# Nanobody mutations at the surface of an allophanate hydrolase C-terminal domain-containing protein

The surface covered by the nanobody comprised a loop near the start of the target chain, the helix following it, a second loop, and the helical end of the chain. The target was an allophanate hydrolase C-terminal domain-containing protein, and the sequence used may represent a single domain of it. All structures were predicted, and every effect on binding was computed from those models, not measured.

Target sequence: MFQLAVAGAHLTGLPLNYQLTELGAKLVKTVRTAPVYKMYSLGPKPALIRQPEGTPGGSLELELWEMPIEKVGFFLRDGVKEPLGIGDVLLEEGSVVKGFIGEAYAVAAAPDITHHGGWRAYLAASQK

Starting nanobody (VHH, 112 residues): EVQLVESGGGLVQAGGSLRLSCVASGITISSDILAWYRQPPGNERDWVATIDDTGGHYADSVKGRFTVSRDNAKNTLYLQMNSLEPEDTATYYCWDHDNVIWGQGTLVTVSS

The two are predicted to dock like this:
Amino acid sequence: MFQLAVAGAHLTGLPLNYQLTELGAKLVKTVRTAPVYKMYSLGPKPALIRQPEGTPGGSLELELWEMPIEKVGFFLRDGVKEPLGIGDVLLEEGSVVKGFIGEAYAVAAAPDITHHGGWRAYLAASQK
Amino acid sequence: EVQLVESGGGLVQAGGSLRLSCVASGITISSDILAWYRQPPGNERDWVATIDDTGGHYADSVKGRFTVSRDNAKNTLYLQMNSLEPEDTATYYCWDHDNVIWGQGTLVTVSS
């Protein structure tokens, strides 16, 4: 089994969650990043950016999923699109998991939504 | 102006069928990832179905009963709802993921 932290459209109840569940992935738990990240809105999806040491960041809500390791290549091909990638994400309890991270160029003009604490909370604040 | 407008809601008996439409204007939806959500009375919006280039994808609660489709010539998203149950009662919303736009909703009431 391979563990993956997701931050945006793949969260439970959001439009691309099926890309996880159709590969046999299962939700493990809700987790939070260490307080060294910023989150930006790219419109349909967020970008998670690790901050330089000594720079203020926030703790962002993620979901930890586990999937059959033989399915990971299909998820990378179909579910991970520019300007996002998969990299190491530091969690608040100190462990490191693979998760969605954003390219620096993509957030230069993007709104900083870190203060909402996660993508789901950001969407809820925008919902009417 | 860009908008999504749902229609086709109404009162239907349990076991019945209903087809919802979502007409887009001001954008072309032919290659977008599109979704249906529903909001039961007093509850939050729940995901129902997504359509992308690979076809339709469904929440477990509606698999085998609901079918999402689109007609690109009419710039319209559809939700065919069969074997309706009282718990399907909700306001149904269409969502364009790529443009980050909600429709205004159409009420479906399923009577027992």
């Amino acid at each position: 089994m391979f563990q993956l932290a997701v931050a945006g459209a793949h969260l439970t109840g959001l439009p691309l969650n099926y890309q996880l569940t159709e590969l046999g992935a299962k939700l493990v738990k809700t987790v939070r990043t260490a307080p060294v990240y910023k989150m930006y809105s790219l419109g349909p999806k967020p970008a998670l950016i690790r901050q330089p040491e000594g720079t203020p960041g926030g703790s962002l809500e993620l979901e930890l999923w586990e999937m059959p390791i033989e399915k990971v290549g299909f998820f990378l091909r179909d579910g991970v699109k520019e300007p996002l990638g998969i990299g190491d994400v530091l969690l608040e309890e100190g462990s490191v998991v693979k998760g969605f991270i954003g390219e620096a160029y993509a957030v230069a003009a993007a709104p900083d939504i870190t203060h909402h604490g996660g993508w789901r909370a950001y969407l809820a604040a925008s919902q009417k | 102006e860009v908008q999504l407008v749902e229609s086709g809601g109404g009162l239907v008996q349990a076991g019945g069928s209903l087809r919802l439409s979502c007409v887009a204007s001001g954008i072309t939806i032919s290659s977008d990832i599109l979704a249906w959500y529903r909001q039961p009375p007093g509850n939050e919006r729940d995901w129902v179905a997504t359509i992308d280039d690979t076809g339709g994808h469904y929440a477990d609660s509606v698999k085998g009963r609901f079918t999402v489709s689109r007609d690109n010539a009419k710039n319209t998203l559809y939700l065919q709802m069969n074997s309706l149950e009282p718990e399907d009662t909700a306001t149904y919303y269409c969502w364009d993921h790529d443009n980050v736009i909600w429709g205004q909703g159409t009420l479906v009431t399923v009577s027992s």

Residues were numbered sequentially along each chain, not by an antibody scheme. In the starting model, the binder's CDR2 faced the helix bearing target Tyr18 and Glu22. Binder Thr50 hydrogen-bonded to the backbone of target Pro15 and lay against Tyr18, Asp52 hydrogen-bonded to Tyr18, and His57 touched both helix residues while hydrogen-bonding to Glu22.

Ile33 of CDR1 rested on target Leu16. Framework Tyr37 touched target Pro15 and hydrogen-bonded to the Gly13 backbone, while framework Arg45 reached target Gln127 and Lys128. In CDR3, His97 met target Pro44, and Val100 met target Gly43 and Pro44.

Each candidate was made from the best design so far, called the template, and compared with it. All mutations were in the binder.

## CDR2 and the Tyr18–Glu22 helix

The first candidate, with tyrosine in place of Thr50 and tryptophan in place of His57, was a far poorer predicted binder than the starting design. It could not be placed reliably on the target, so its contacts were unknown. Both original side chains had made hydrogen bonds while lying against target Tyr18, and two larger aromatic groups may have crowded that space.

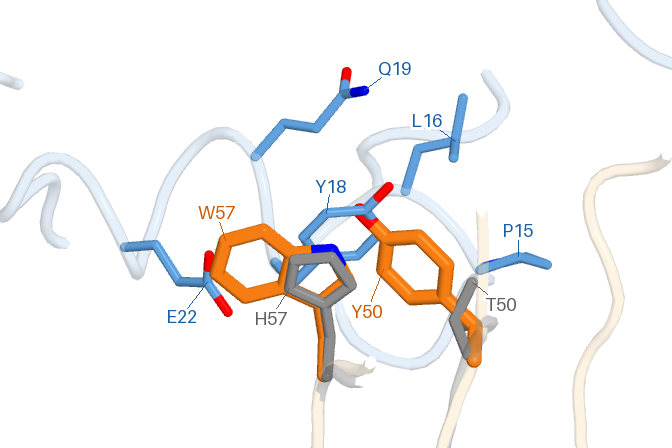
Tyrosine in place of Thr50 and tryptophan in place of His57, laid onto the template's pose near target Pro15, Tyr18 and Glu22, with old side chains gray, new ones orange and target residues blue. These views use one predicted model apiece and draw its polar contacts as dashes; only those that persist from model to model count as bonds in the text.

Glutamate in place of Ile33, combined with tyrosine in place of His57, scored far below the template. No dependable complex emerged. A charged group was a plausible mismatch for target Leu16, which isoleucine had covered, and tyrosine would have put its hydrogen-bonding group farther out than histidine did. Either mutation could have been responsible.

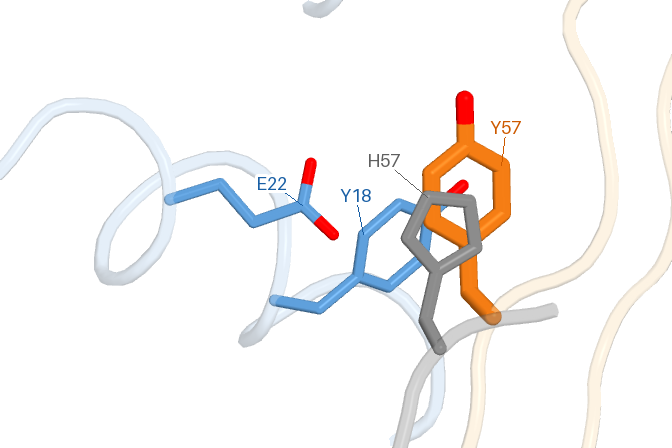
Tyrosine in place of His57, shown with target Tyr18 and Glu22.

Lysine in place of Asp52 together with isoleucine in place of His57 was predicted to be very harmful. The binding position became uncertain. The pair removed the side chains that had hydrogen-bonded to target Tyr18 and Glu22, and any attraction between lysine and nearby acidic residues apparently did not compensate.

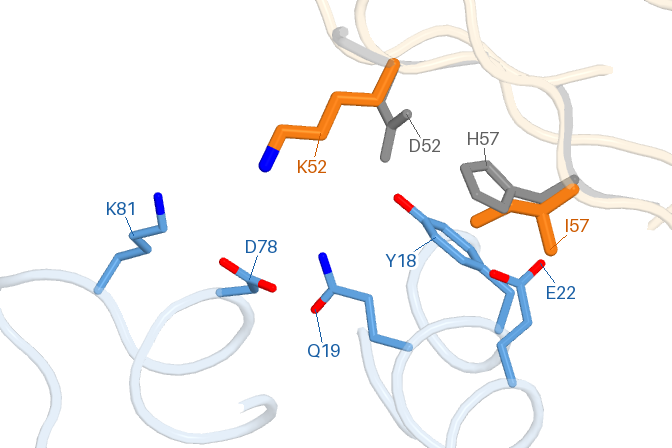
Lysine in place of Asp52 and isoleucine in place of His57, laid onto the template's pose near target Tyr18, Glu22 and Asp78.

With arginine in place of Thr50 and isoleucine in place of His57, the nanobody was a much poorer predicted binder. Its orientation on the target was unresolved. Arginine may have been too long for threonine's site beside the target Pro15 backbone, although isoleucine's inability to bond to Glu22 offered an equally possible cause.

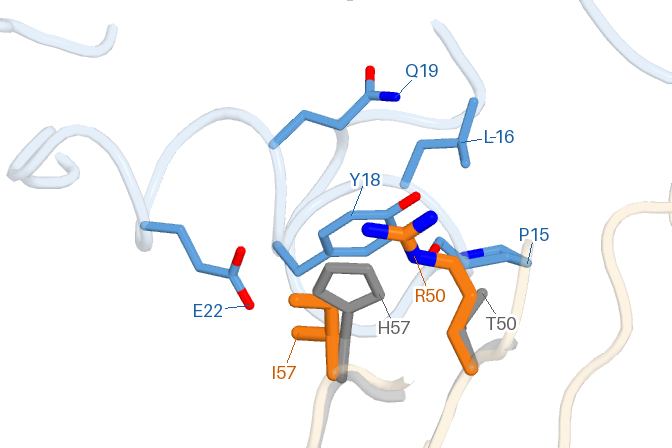
Arginine in place of Thr50 and isoleucine in place of His57, laid onto the template's pose near target Pro15, Tyr18 and Glu22.

The next candidate carried valine in place of Thr50 and phenylalanine in place of His57, and it scored far below the template. Its modelled complex was unreliable. These mutations roughly preserved shape but removed the polar atoms that had bonded to target Pro15 and Glu22, suggesting that shape alone was insufficient at one or both positions.

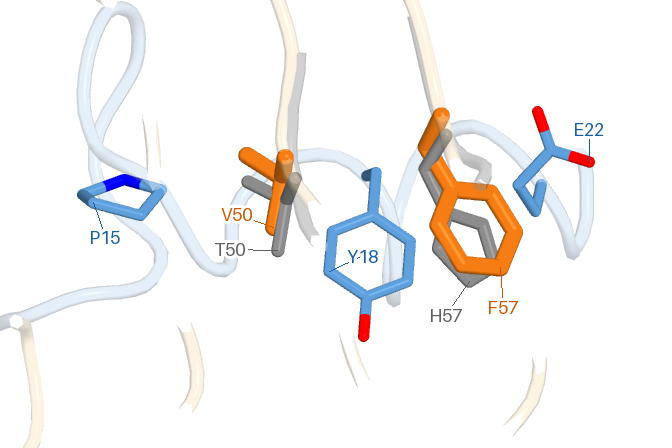
Valine in place of Thr50 and phenylalanine in place of His57, shown with target Pro15, Tyr18 and Glu22.

Leucine in place of His57, as a single mutation, was predicted to be very harmful. The model did not settle on a trustworthy arrangement. Histidine had offered both a ring to target Tyr18 and a hydrogen bond to Glu22, whereas leucine would probably have brought nonpolar bulk against the carboxylate without giving it a partner. The loss of His57 might therefore have accounted for the preceding results, leaving the accompanying mutations unjudged.

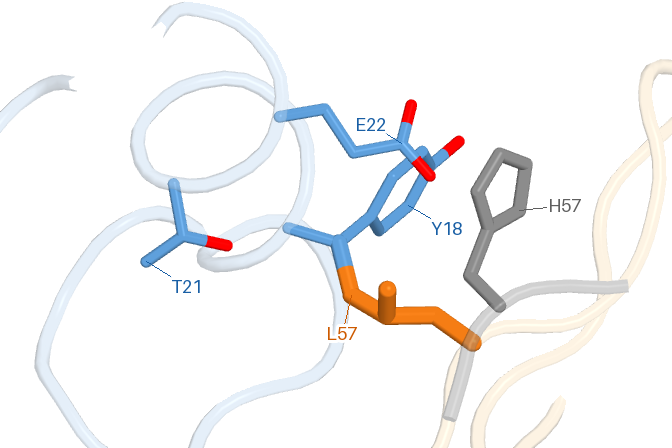
Leucine in place of His57, shown with target Tyr18, Thr21 and Glu22.

Serine in place of Thr50 gave a poorer predicted binder. Serine kept both the hydrogen bond to the target Pro15 backbone and the contact with Tyr18, so the contacts did not explain the decline. Threonine's additional methyl group may have filled the space better or steadied the hydroxyl. The starting design remained the template.

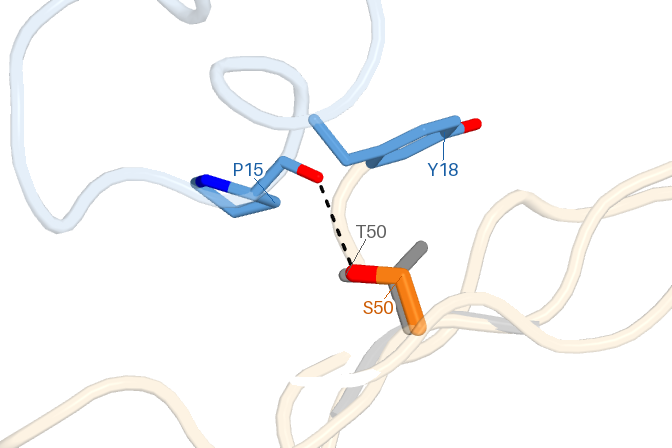
Serine in place of Thr50, shown with target Pro15 and Tyr18.

## Positions 55 to 57 of CDR2

A candidate with tyrosine in place of Gly56 and glycine in place of His57 scored above the template. Gly56 had made no consistent contact, and Tyr56 only brushed target Tyr18 and Glu22. Gly57 grazed Tyr18, with the hydrogen bond to Glu22 gone. Elsewhere, binder Thr50 gained contact with target Pro15, and binder Thr54 with target Asp78.

Because the mutated residues touched so little, the gain may have come from a reseating of the loop, and neither mutation could be credited alone. The result also showed that the His57 hydrogen bond was not required in every setting. Both mutations passed into the new template.

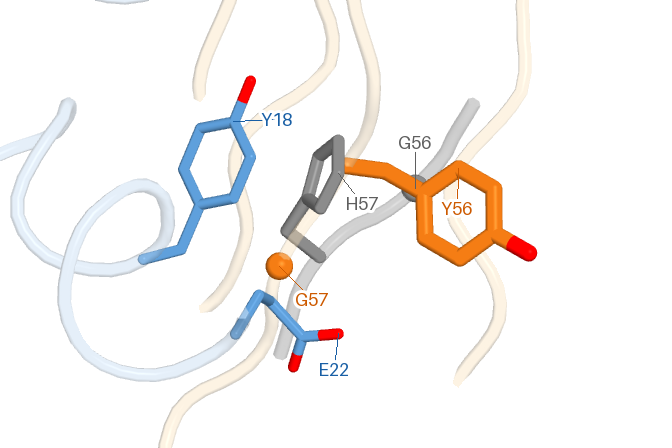
Tyrosine in place of Gly56 and glycine in place of His57, shown with target Tyr18 and Glu22.

Tryptophan in place of Gly55 plus phenylalanine in place of Gly57 made a far poorer predicted binder. No credible binding mode was found. Both glycines had been in light contact with target Tyr18, and adding large rings beside Tyr56 may have overfilled the space or prevented the loop from turning as before.

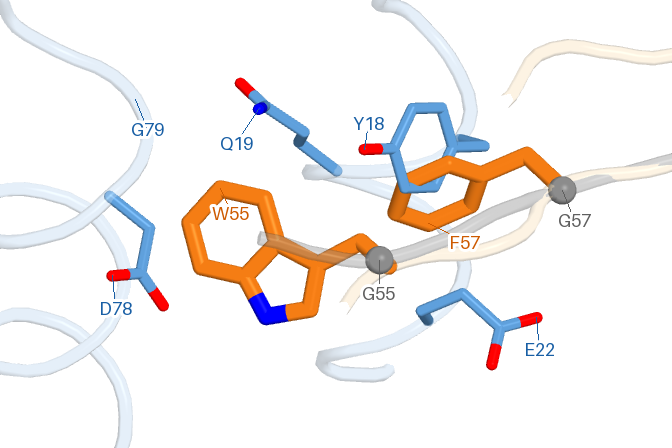
Tryptophan in place of Gly55 and phenylalanine in place of Gly57, laid onto the template's pose near target Tyr18, Gln19, Glu22 and Asp78.

Methionine in place of Gly57, paired with histidine in place of Val100, was predicted to be very harmful. The nanobody's placement was too uncertain for contacts to be assigned. Methionine introduced nonpolar bulk near target Tyr18 and Glu22, while histidine put a polar ring where valine had met target Pro44. Their effects could not be separated.

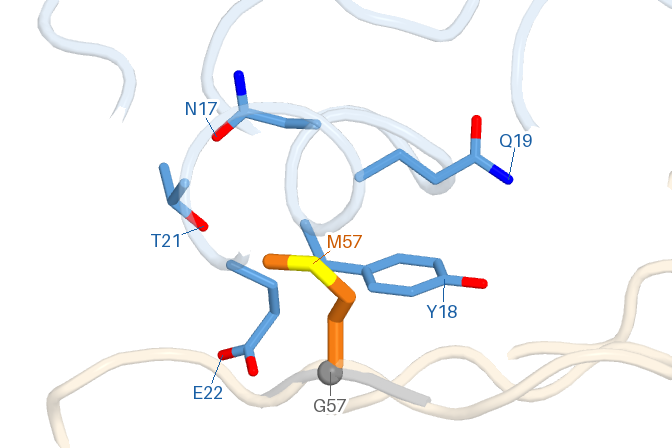
Methionine in place of Gly57, laid onto the template's pose near target Tyr18, Thr21 and Glu22.

Histidine in place of Gly57, which restored the original residue, scored far below the template. The light contact between glycine and target Tyr18 gave way to a complex that could not be modelled with confidence. This candidate differed from the starting design only by Tyr56, so the suitability of histidine appeared to depend on the surrounding sequence. The template kept Tyr56 and Gly57.

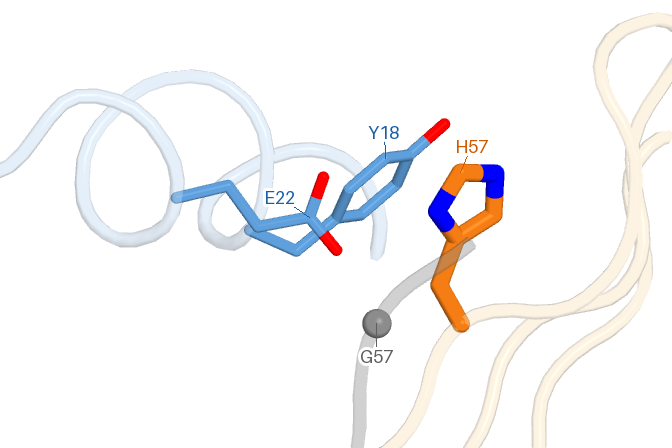
Histidine in place of Gly57, shown with target Tyr18 and Glu22.

## The CDR3 and CDR2 sides of the interface

Leucine in place of Val100 yielded a better predicted binder. In the template, valine had rested against target Pro44, whereas leucine lay against Gly43. Binder His97 gained contact with target Pro15 as binder Tyr37 lost it. This exchange did not clearly explain the gain, but the longer aliphatic side chain may have seated CDR3 more comfortably. Leu100 was carried forward.

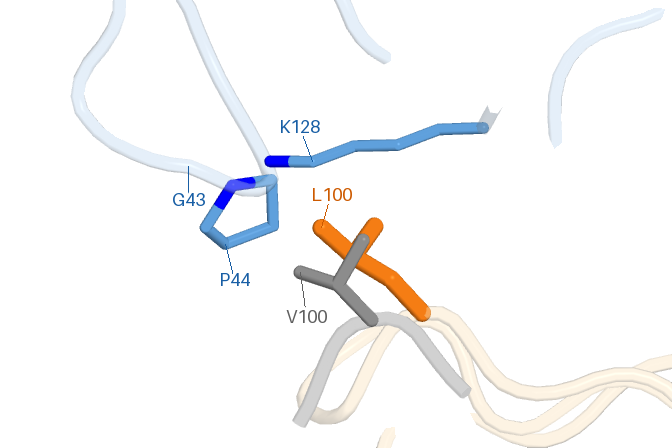
Leucine in place of Val100, shown with target Gly43, Pro44 and Lys128.

Valine in place of Gly55 was predicted to be very harmful. In the current template, the Gly55 backbone had hydrogen-bonded to target Tyr18, and valine merely leaned against that residue. Binder Asp52 lost its bond to Tyr18, and binder Thr54 lost both a bond to target Gln19 and contact with Asp78.

New contacts from binder Asp98, Leu100 and Trp102 to target Pro44, Leu123 and Gln127, respectively, did not make up the difference. Glycine can adopt backbone angles unfavorable to other residues, and this turn of CDR2 may have depended on that freedom.

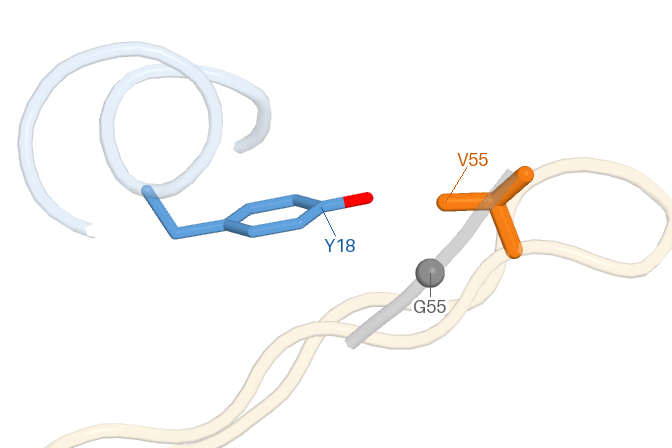
Valine in place of Gly55, shown with target Tyr18.

With proline in place of Asp52 and histidine in place of Gly57, the candidate scored above the template. His57 again lay against target Tyr18 and Glu22 and hydrogen-bonded to Glu22, while Pro52 only skimmed Tyr18, to which aspartate had bonded. Binder Leu100 gained contact with target Leu123. Binder Thr54 lost its interactions with target Gln19 and Asp78, and binder Lys63 lost a salt bridge to Glu22.

Histidine had fared very differently when restored alone. Proline may have constrained CDR2 into a shape that accommodated Tyr56 and His57 together, but Leu100 had also been added since that comparison, and proline was never tested by itself. Pro52 and His57 both entered the template.

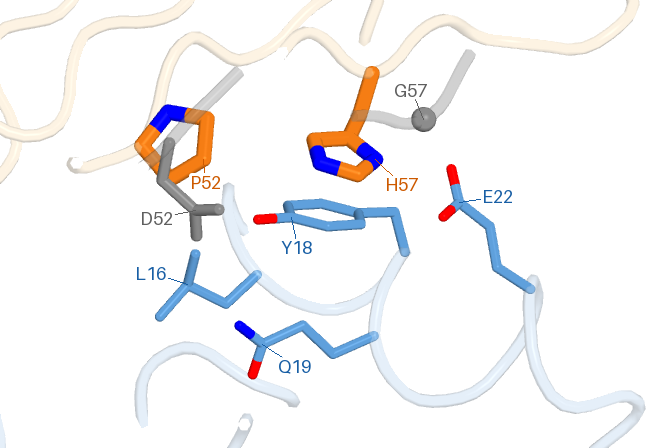
Proline in place of Asp52 and histidine in place of Gly57, shown with target Leu16, Tyr18, Gln19 and Glu22.

The combination of isoleucine in place of Thr50 and glutamine in place of Pro52 was a much poorer predicted binder. It had no well-defined position on the target. Isoleucine lacked the hydroxyl for bonding to the target Pro15 backbone, and glutamine removed proline's constraint on the loop. Either loss might have unseated CDR2.

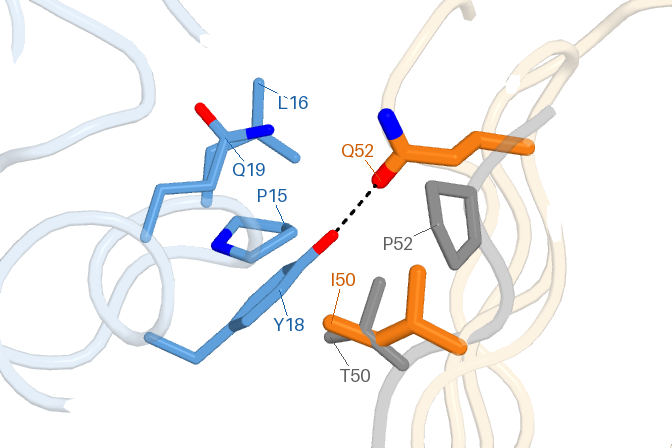
Isoleucine in place of Thr50 and glutamine in place of Pro52, laid onto the template's pose near target Pro15, Leu16 and Tyr18.

Histidine in place of Thr50 along with asparagine in place of Leu100 scored far below the template. Its docking was also uncertain. Histidine was possibly too bulky for threonine's site between target Pro15 and Tyr18, and polar asparagine was an unlikely substitute for leucine against target Leu123.

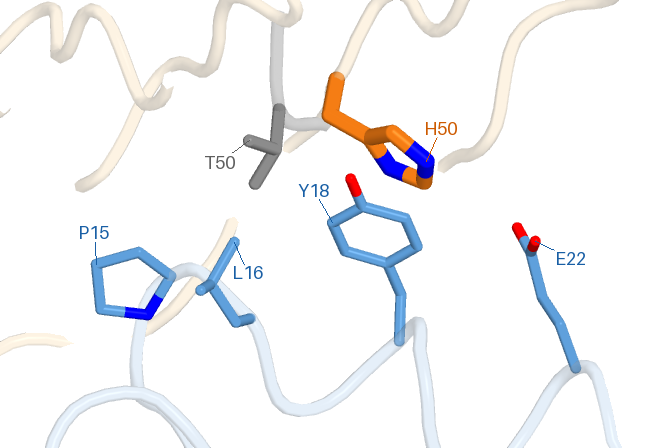
Histidine in place of Thr50, shown with target Pro15, Leu16, Tyr18 and Glu22.

Tyrosine in place of Asp98 with phenylalanine in place of Leu100 was predicted to be very harmful. Tyr98, like the aspartate before it, made only marginal contact with target Pro44. Phe100 reached target Gly43, Pro44 and Trp119 as well as Leu123, but binder His97 lost contact with target Ala9 and Pro15. One or both rings may have displaced CDR3, so that broader contact at position 100 came at the expense of His97.

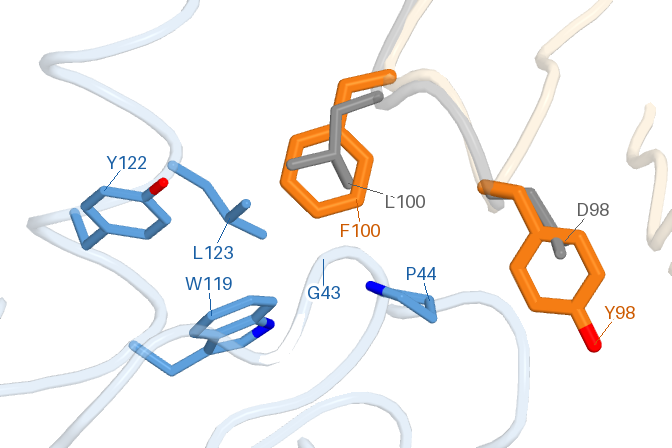
Tyrosine in place of Asp98 and phenylalanine in place of Leu100, shown with target Gly43, Pro44, Trp119 and Leu123.

## The resulting interface

The best design had proline in place of Asp52, tyrosine in place of Gly56 and leucine in place of Val100, with His57 restored. It was a far better predicted binder than the starting design, and its interface was modelled with confidence.

Final sequence: EVQLVESGGGLVQAGGSLRLSCVASGITISSDILAWYRQPPGNERDWVATIPDTGYHYADSVKGRFTVSRDNAKNTLYLQMNSLEPEDTATYYCWDHDNLIWGQGTLVTVSS

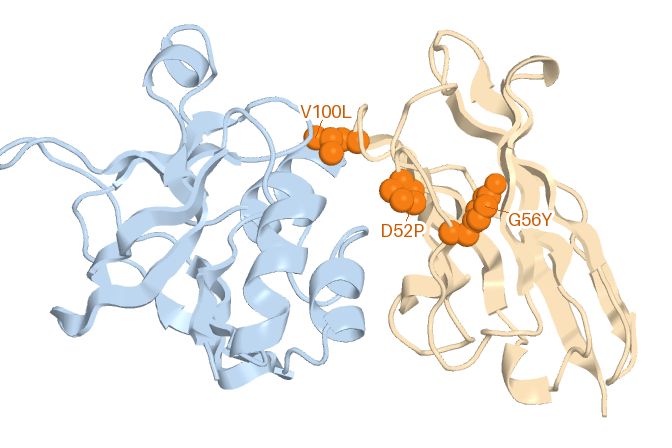
The whole final complex, with the target pale blue, the binder pale orange and the side chains that differ from the start shown as orange spheres.

At the target's first loop, the predictions favored a small hydroxyl-bearing residue at binder position 50, preferably threonine, bonding to the Pro15 backbone and touching Pro15 and Tyr18. The surrounding binder contacts supplied a nonpolar Ile33 against Leu16, a hydrogen bond from Tyr37 to the Gly13 backbone, and an aromatic Trp47 against Tyr18, although none was tested in isolation.

At the Tyr18–Glu22 helix, the predictions favored binder His57, a ring able to hydrogen-bond to Glu22, in the setting of Pro52, Gly55 and Tyr56. Glycine at position 57 was an alternative beside Tyr56 and Asp52, so these loop residues were best chosen together. On the CDR3 side, the preferred arrangement placed aliphatic Leu100 against target Leu123 and kept His97 against Ala9, Pro15 and Pro44, hydrogen-bonded to the Pro44 backbone. Framework Trp102 added a hydrogen bond to target Gln127.

The predictions argued against hydrophobic side chains at binder position 57, replacement of Gly55, and shortening Thr50 to serine. Bulky or nonpolar residues at position 50, polar residues at position 100 and added aromatic bulk in CDR3 also looked unfavorable, though that evidence came only from paired mutations.